How does a small protein grip a surface that mixes exposed acids with nonpolar side chains? Nonpolar groups favor being covered, while charged groups are costly to bury without a partner. That is the problem posed by a largely helical site on a transcriptional regulator with an XRE-family HTH domain, from Micromonosporaceae. Every structure and binding outcome here is a computed prediction, and none comes from an experiment.

The target sequence, which may be a single domain of the protein: MNFSPYVNRLWLAAAILDARKQAGYTTDRLSQETGIQRQKISHIETANRPVDPAAIRLILDALRVAAPSHTKIMQAAERAAAQGWWKRYDDEMGPRQAQTADLEAGAGTIFEYQPFLIPGLLQTPDFARARADAARTARSRRFSTARALEARKQRQAILSGPAATPYEVVIDETALRRRTVTAEVMHGQLEHLIDATLNLRAVTVRVLPLDAVLAERLQARSAFSYYTYSDPEDFEIVTVDTNIDDMILTDETKVGVYACLRSELQEDALSAADSLDLLAILAQELLTRR

The starting binder, an 81-residue minibinder: MRYVRVRFYPAGEPEPPDTEEALEKSRQEYKRLARTNPAVFILYLALARAALDLPEGFSVSGTVEADGQSMKIVAERLKDD

Backbone model:
Amino acid sequence: MNFSPYVNRLWLAAAILDARKQAGYTTDRLSQETGIQRQKISHIETANRPVDPAAIRLILDALRVAAPSHTKIMQAAERAAAQGWWKRYDDEMGPRQAQTADLEAGAGTIFEYQPFLIPGLLQTPDFARARADAARTARSRRFSTARALEARKQRQAILSGPAATPYEVVIDETALRRRTVTAEVMHGQLEHLIDATLNLRAVTVRVLPLDAVLAERLQARSAFSYYTYSDPEDFEIVTVDTNIDDMILTDETKVGVYACLRSELQEDALSAADSLDLLAILAQELLTRR
Amino acid sequence: MRYVRVRFYPAGEPEPPDTEEALEKSRQEYKRLARTNPAVFILYLALARAALDLPEGFSVSGTVEADGQSMKIVAERLKDD
Repeated sequence: MNFSPYVNRLWLAAAILDARKQAGYTTDRLSQETGIQRQKISHIETANRPVDPAAIRLILDALRVAAPSHTKIMQAAERAAAQGWWKRYDDEMGPRQAQTADLEAGAGTIFEYQPFLIPGLLQTPDFARARADAARTARSRRFSTARALEARKQRQAILSGPAATPYEVVIDETALRRRTVTAEVMHGQLEHLIDATLNLRAVTVRVLPLDAVLAERLQARSAFSYYTYSDPEDFEIVTVDTNIDDMILTDETKVGVYACLRSELQEDALSAADSLDLLAILAQELLTRR
Repeated sequence: MRYVRVRFYPAGEPEPPDTEEALEKSRQEYKRLARTNPAVFILYLALARAALDLPEGFSVSGTVEADGQSMKIVAERLKDD
């Protein structure tokens, strides 16, 4: 899947609202002419419910929307209603990881900042297994570790191949030094970060060093991801990770705050080459530990 | 970002072709030997890092002994994206 159902739902909602207003229809009139309940039209226009393409077609026909707009809107409706590969992994991923996979599937570019964790897009199977085992009390009784690793591998597939998604991650040095797994598992993880930045054209791994001078910086308070899209239209989304829920930001002012944080991180992080040097030092330190 | 290409293969054998299949085979062999041979890990990274500072199209190479076998490492500076 090379599109985001969620992004298509957001675009569709705006497109339907605009089409209704351009045609001079109230929601009452549109409801009467289509047989669709007013509440359902309101949910469509606010992106609050799953998309029903049949309802969208009825609306477009009532509003007399012509090609090519009719075709573009119906394509967005079909895409918004599509079920991604993550649906197969409900017990392993949950709604938060499924939302992340949705956003990643359609992204033109991804920027990520990780102050405390190794980014999920770059976790090795051994690292992911060790972390999943440490958090086992939070999983469902139908959870399968093998299926969770399958889902992670499938999510990571966006980073390779001819259509790979450009991905830049700034990892805080503290996330690389925390002893969250065994030395052997962390060494393999650091080796993979090195391999990814060297051998995957789309991937750039950068490190924010402990000695970075942040005195005049705003500083991110949480991990965040910055997504750009060009299909159906130019669009930017920010997600902010918390322990209990993820924020999804689409408001231009709020997204703008994170654009500034991204720019500061890109200025202060080590270059890709200097980040490679630090990763090598950290990996060597693990080889000499007992 | 791919500014370098690193090959890892037995010394005395011909350099593998520049295909994704051959590069993947090289990476898997490197990962296997580096796990138990710190010298493989150290030299691989040193040569990759040195190649980043080379002019486009130039390479640097070395050999390392691992598990009784002489392995060649070749790191080439690629054209920037």

Each candidate is made from the best design so far and compared with it.

## Positions 1 and 30

The binder's M1 makes backbone hydrogen bonds with the target's R201 and V203, and its Y30, on the first helix, hydrogen-bonds to the target's E191. Is the M1F, Y30F candidate predicted to bind less well than the starting design?

No, about as well, and the starting design stays. F1 lies against the target's T197, L198 and A272, but F30 has no hydroxyl for E191, and the binder's R2 loses its bond to the target's N199 backbone. Gains and losses may cancel.

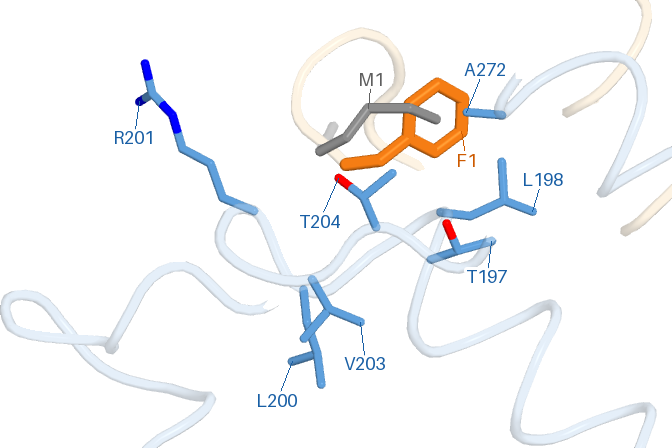
M1F near the target's T197, L198 and A272, with the old side chain gray, the new one orange and target residues blue. In every panel, a dashed line is a polar contact in that particular model; the text follows the consensus of the predictions, so the two can differ.

## Position 31

K31, on the binder's first helix, forms a salt bridge with the target's D195. True or false: K31Y weakens predicted binding.

True, and the substitution is dropped. The candidate cannot be placed reliably on the target, so its contacts are unknown. The starting design may depend on that charge pair.

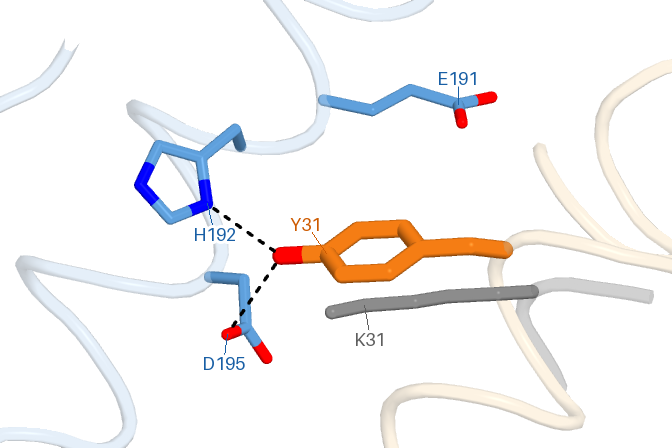
K31Y with the target's E191, H192 and D195.

## Position 38

P38, on the binder's second helix, only grazes the target's L287. What happens to predicted binding with P38K?

It likely goes down, so proline stays. No dependable bound arrangement emerges. So light a contact hardly explains this, though proline's rigidity may help shape the binder.

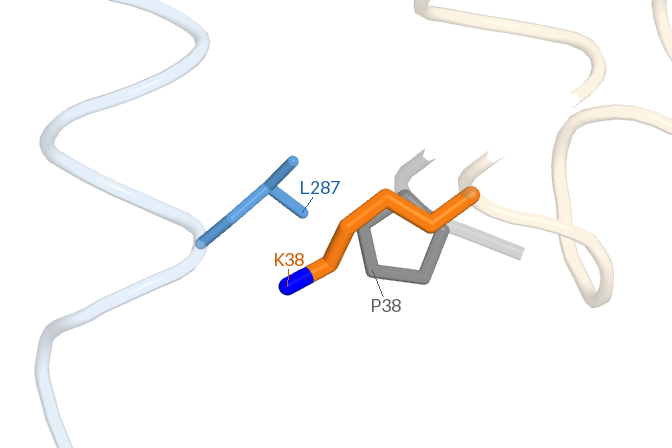
P38K beside the target's L287.

## Positions 1, 3, 52 and 80

The binder's M1 bonds through its backbone to the target's R201 and V203, and its L52 rests on the target's A273. Y3 and D80, in the binder's terminal loops, make no lasting contact. Is the M1S, Y3V, L52M, D80P candidate expected to bind less well?

No, it is predicted to bind better and becomes the best design so far. The binder shifts on the target. Its V3 and V4 form backbone hydrogen bonds with L198, S1 keeps the bond to R201, and P80 leans on R201. M52 reaches across the target's T197, L198, A272 and A273, while Y30 lets go of E191. Backbone pairing and wider nonpolar coverage plausibly help, but no single substitution can be credited.

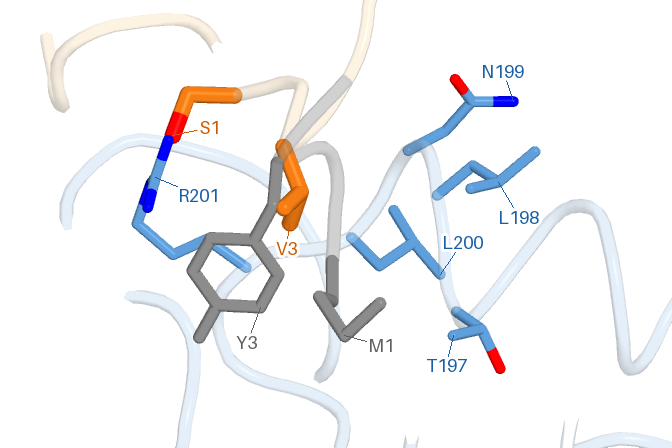
M1S and Y3V near the target's L198, N199 and R201, with the old binder laid onto the new pose.

## Position 36

T36, on the binder's first helix, has no consistent contact with the target. True or false: T36R makes a weaker binder in the prediction.

False; modelled binding barely shifts, and threonine stays. R36 finds no steady partner either, suggesting that added positive charge does little away from the target's acids.

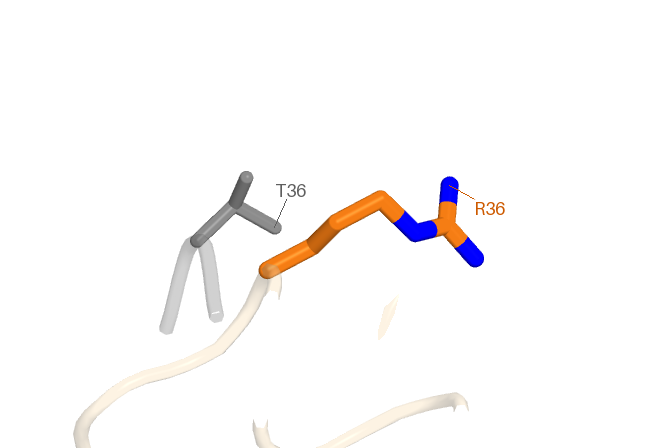
T36R, with no target residue close enough to be drawn.

## Positions 31 and 78

The binder's K31 pairs with the target's D195, and L78, near the binder's C-terminus, makes a backbone hydrogen bond to the target's R201. What happens to predicted binding with K31M and L78F?

It likely falls sharply, and neither is kept. The binder's placement becomes uncertain. Methionine offers D195 neither a charge nor a hydrogen-bond donor, but the bulkier F78 could also be responsible.

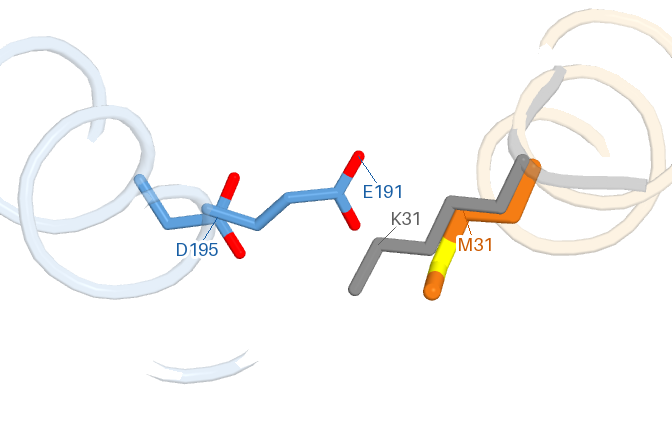
K31M with the target's E191 and D195, the candidate laid onto the earlier design's pose.

## Position 27

R27, on the binder's first helix, now forms a salt bridge with the target's D195. Is the R27H candidate predicted to bind less well?

Yes, less well, so arginine stays. H27 hydrogen-bonds to the target's D195 and N199, while the binder's R2 loses its bond to N199. A short, mostly neutral histidine is probably a poor replacement for a full positive charge here.

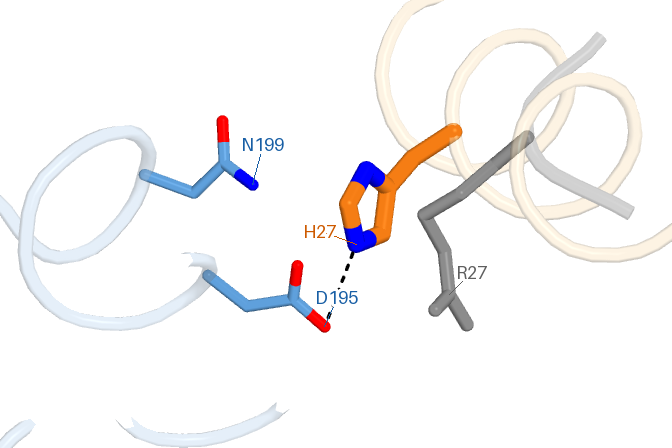
R27H with the target's D195 and N199.

## Positions 30 and 41

The binder's Y30 brushes the target's E191, and its F41, on the second helix, lies against the target's A280, A283, Q284 and L287. True or false: Y30H with F41Y weakens computed binding.

False; the prediction hardly moves, and neither is adopted. H30 makes no stable contact. Y41 hydrogen-bonds to the A280 backbone and still meets A280 and Q284, but leaves A283 and L287, perhaps an even trade.

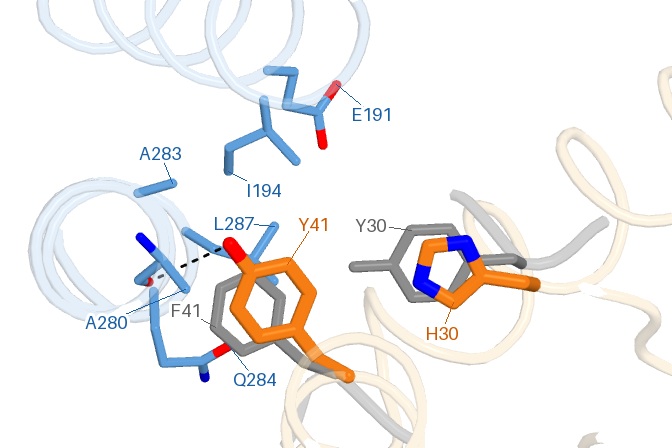
F41Y and Y30H near the target's E191, A280, Q284 and L287.

## Position 53

D53, on the binder's second helix, just reaches the target's A273. What happens to predicted binding with D53E?

It likely goes up, and E53 is carried forward. The longer side chain settles against A273, although the binder's F41 loses touch with the target's L287. The extra methylene may improve the fit, and glutamate generally suits helices better than aspartate.

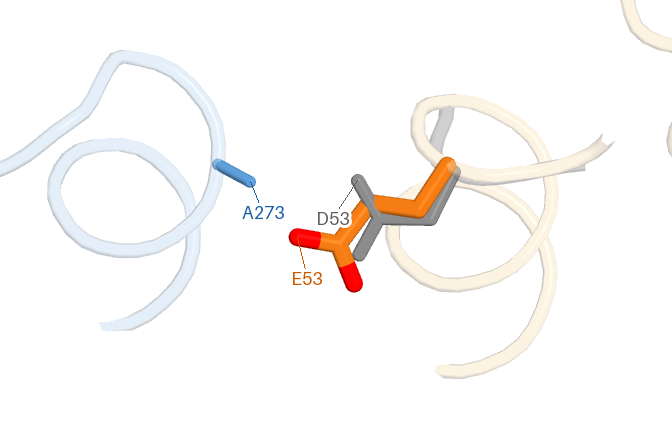
D53E beside the target's A273.

## Positions 2, 3, 41 and 49

The binder's R2 hydrogen-bonds to the target's N199 and R201, V3 pairs with the backbone of L198, and F41 covers A280, A283 and Q284. The binder's R49, on the second helix, forms salt bridges with the target's D274 and D277. Is the R2K, V3A, F41A, R49E candidate expected to bind less well?

Yes, far less well in the prediction, and all are discarded. No trustworthy complex emerges. E49 would probably repel both aspartates, and the alanines remove nonpolar surface, but these effects cannot be separated.

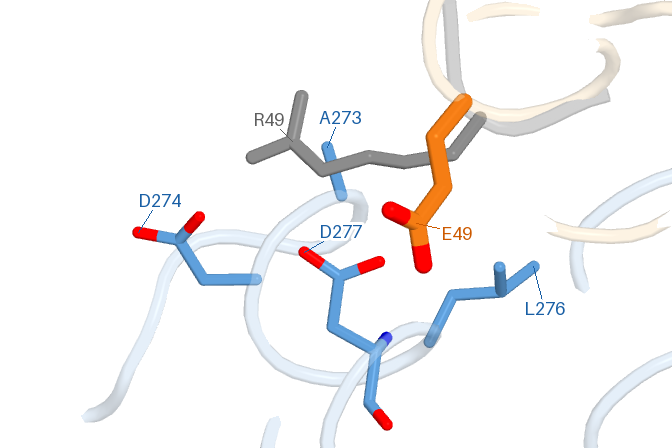
R49E with the target's D274 and D277, the candidate laid onto the earlier design's pose.

## Positions 44 and 45

On the binder's second helix, Y44 has no steady target contact, and L45 sits against the target's I194 and A280. True or false: Y44F with L45I makes a weaker predicted binder.

False, it is predicted to be stronger, and both are kept. F44 meets the target's L198, I45 retains the leucine's partners, and the binder's R49 fits more closely against D274. A ring without a hydroxyl may suit this nonpolar patch, though neither substitution is tested alone.

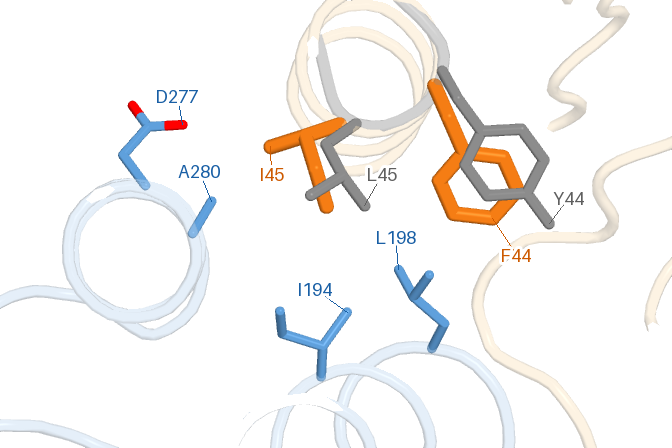
L45I and Y44F with the target's I194, L198 and A280.

## Position 49

The binder's R49 lies along the target's A273, D274 and D277, forming salt bridges with both aspartates. What happens to predicted binding with R49K?

It likely goes up, and this becomes the best design so far. K49 keeps the salt bridges and still rests on A273 and D277. With contacts so similar, the gain has no clear explanation; the slimmer lysine may fit more easily.

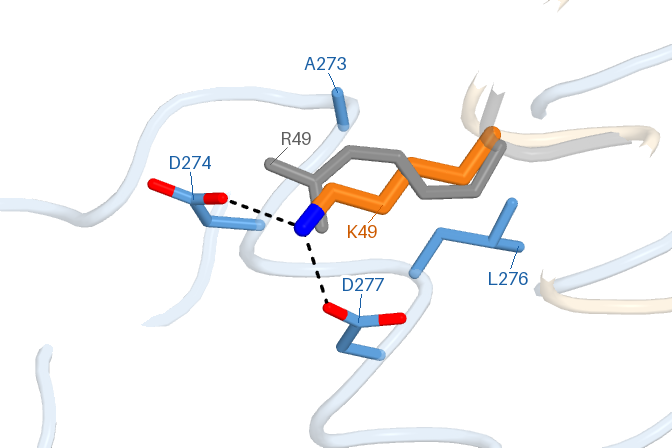
R49K with the target's A273, D274 and D277.

## Positions 23 and 31

On the binder's first helix, L23 makes no regular target contact, and K31 now only skims the target's D195. Is the L23V, K31Y candidate predicted to bind less well?

Yes, less well, so neither is retained. Y31 lies against the target's E191 without a hydrogen bond, and the binder's R35 gains a salt bridge to E191, but its K79 loses a backbone bond to the target's R201. V23 stays off the interface, though valine could unsettle the helix. The cause remains unclear.

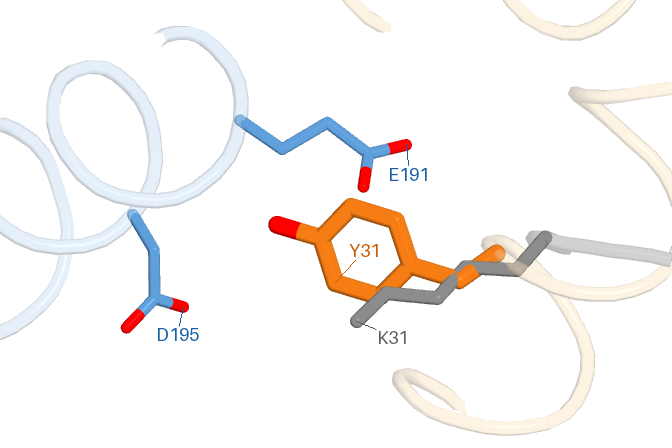
K31Y with the target's E191 and D195.

## Positions 2, 4, 41 and 49

The binder's R2 bonds to the target's N199 and R201, V4 pairs with and covers L198, F41 rests on A280 and Q284, and K49 bridges D274 and D277. True or false: R2M, V4A, F41L and K49V together weaken predicted binding.

True, by a wide margin, and none is kept. The candidate has no reliable position on the target. Valine cannot pair with the aspartates, and the other substitutions remove polar groups or bulk, so several losses probably combine.

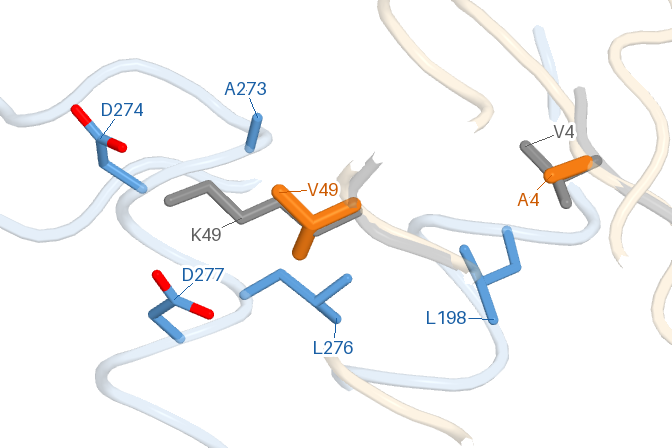
K49V and V4A with the target's L198, D274 and D277, the candidate laid onto the earlier design's pose.

## Positions 31 and 34

The binder's K31 is in faint contact with the target's D195, and A34, a helical turn away, has no steady partner. What happens to predicted binding with K31Y and A34S?

It likely goes up, and both are carried forward. Y31 lies across the target's E191 and D195, hydrogen-bonding to D195 and the E191 backbone, while S34 grazes L287. The binder's R35 gains a salt bridge to E191, F41 regains A283, and F44 reaches I194. Since the earlier K31Y candidates fare worse, tyrosine seems to depend on its surroundings, and S34 may help or account for the gain.

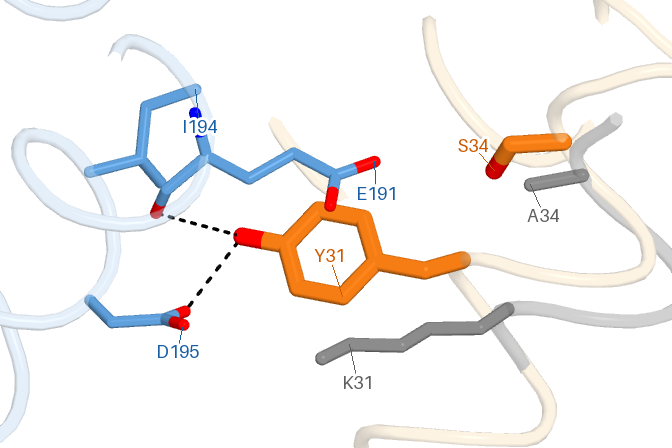
K31Y and A34S with the target's E191, I194 and D195.

## Positions 27 and 49

The binder's R27 forms a salt bridge with the target's D195, as its K49 does with D274 and D277. Is the R27L, K49R candidate expected to bind less well?

Yes, predicted binding is much weaker, and both are dropped. R49 preserves the lysine's contacts, but L27 loses hold of the target. The binder's Y31 also loses its hydrogen bonds, and V4 its packing with the target's L198. Losing the charge at 27 is the likelier main cause, consistent with R27H, though returning to arginine at 49 may contribute.

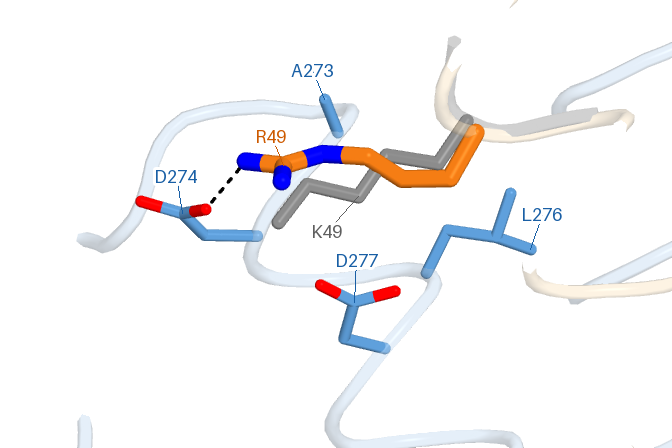
K49R with the target's A273, D274 and D277.

## What does this target want?

The best design overall carries M1S, Y3V, K31Y, A34S, Y44F, L45I, R49K, L52M, D53E and D80P. It is predicted to bind far better than the starting design, with a confidently modelled interface.

Its sequence: SRVVRVRFYPAGEPEPPDTEEALEKSRQEYYRLSRTNPAVFILFIALAKAAMELPEGFSVSGTVEADGQSMKIVAERLKPD

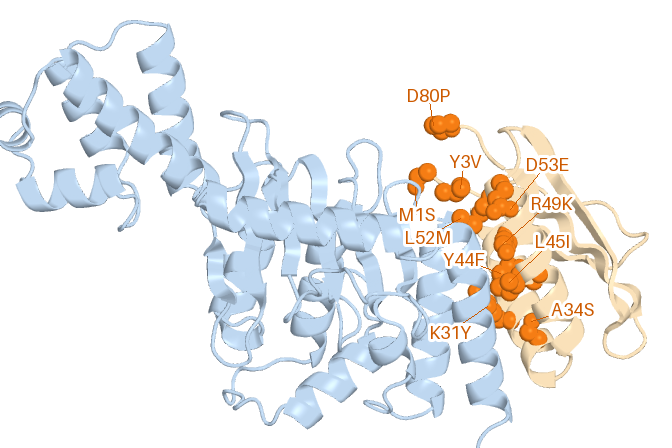
The whole final complex, with the target pale blue, the binder pale orange and side chains that differ from the start as orange spheres.

The predictions favor a nonpolar center. The binder's F41, F44, I45, A48 and M52 cover the target's I194, L198, A273 and A280, with glutamate preferred to aspartate at neighboring position 53. At one edge, the binder's first four residues hydrogen-bond to the target's L198, N199 and R201, largely through the backbone.

Around that center, the predictions favor positive charges placed directly at the target's acids: arginine at binder position 27 for D195, arginine at 35 for E191, and lysine at 49 for D274 and D277. Tyrosine at 31 is favored only in the candidate with serine at 34, where it makes hydrogen bonds.

They disfavor replacing R27 with histidine or P38 with lysine. Candidates that remove the positive charge at 27 or 49 alongside other substitutions, including those that also shrink F41, fare far worse, and a charge added at 36, away from the target, brings no predicted gain.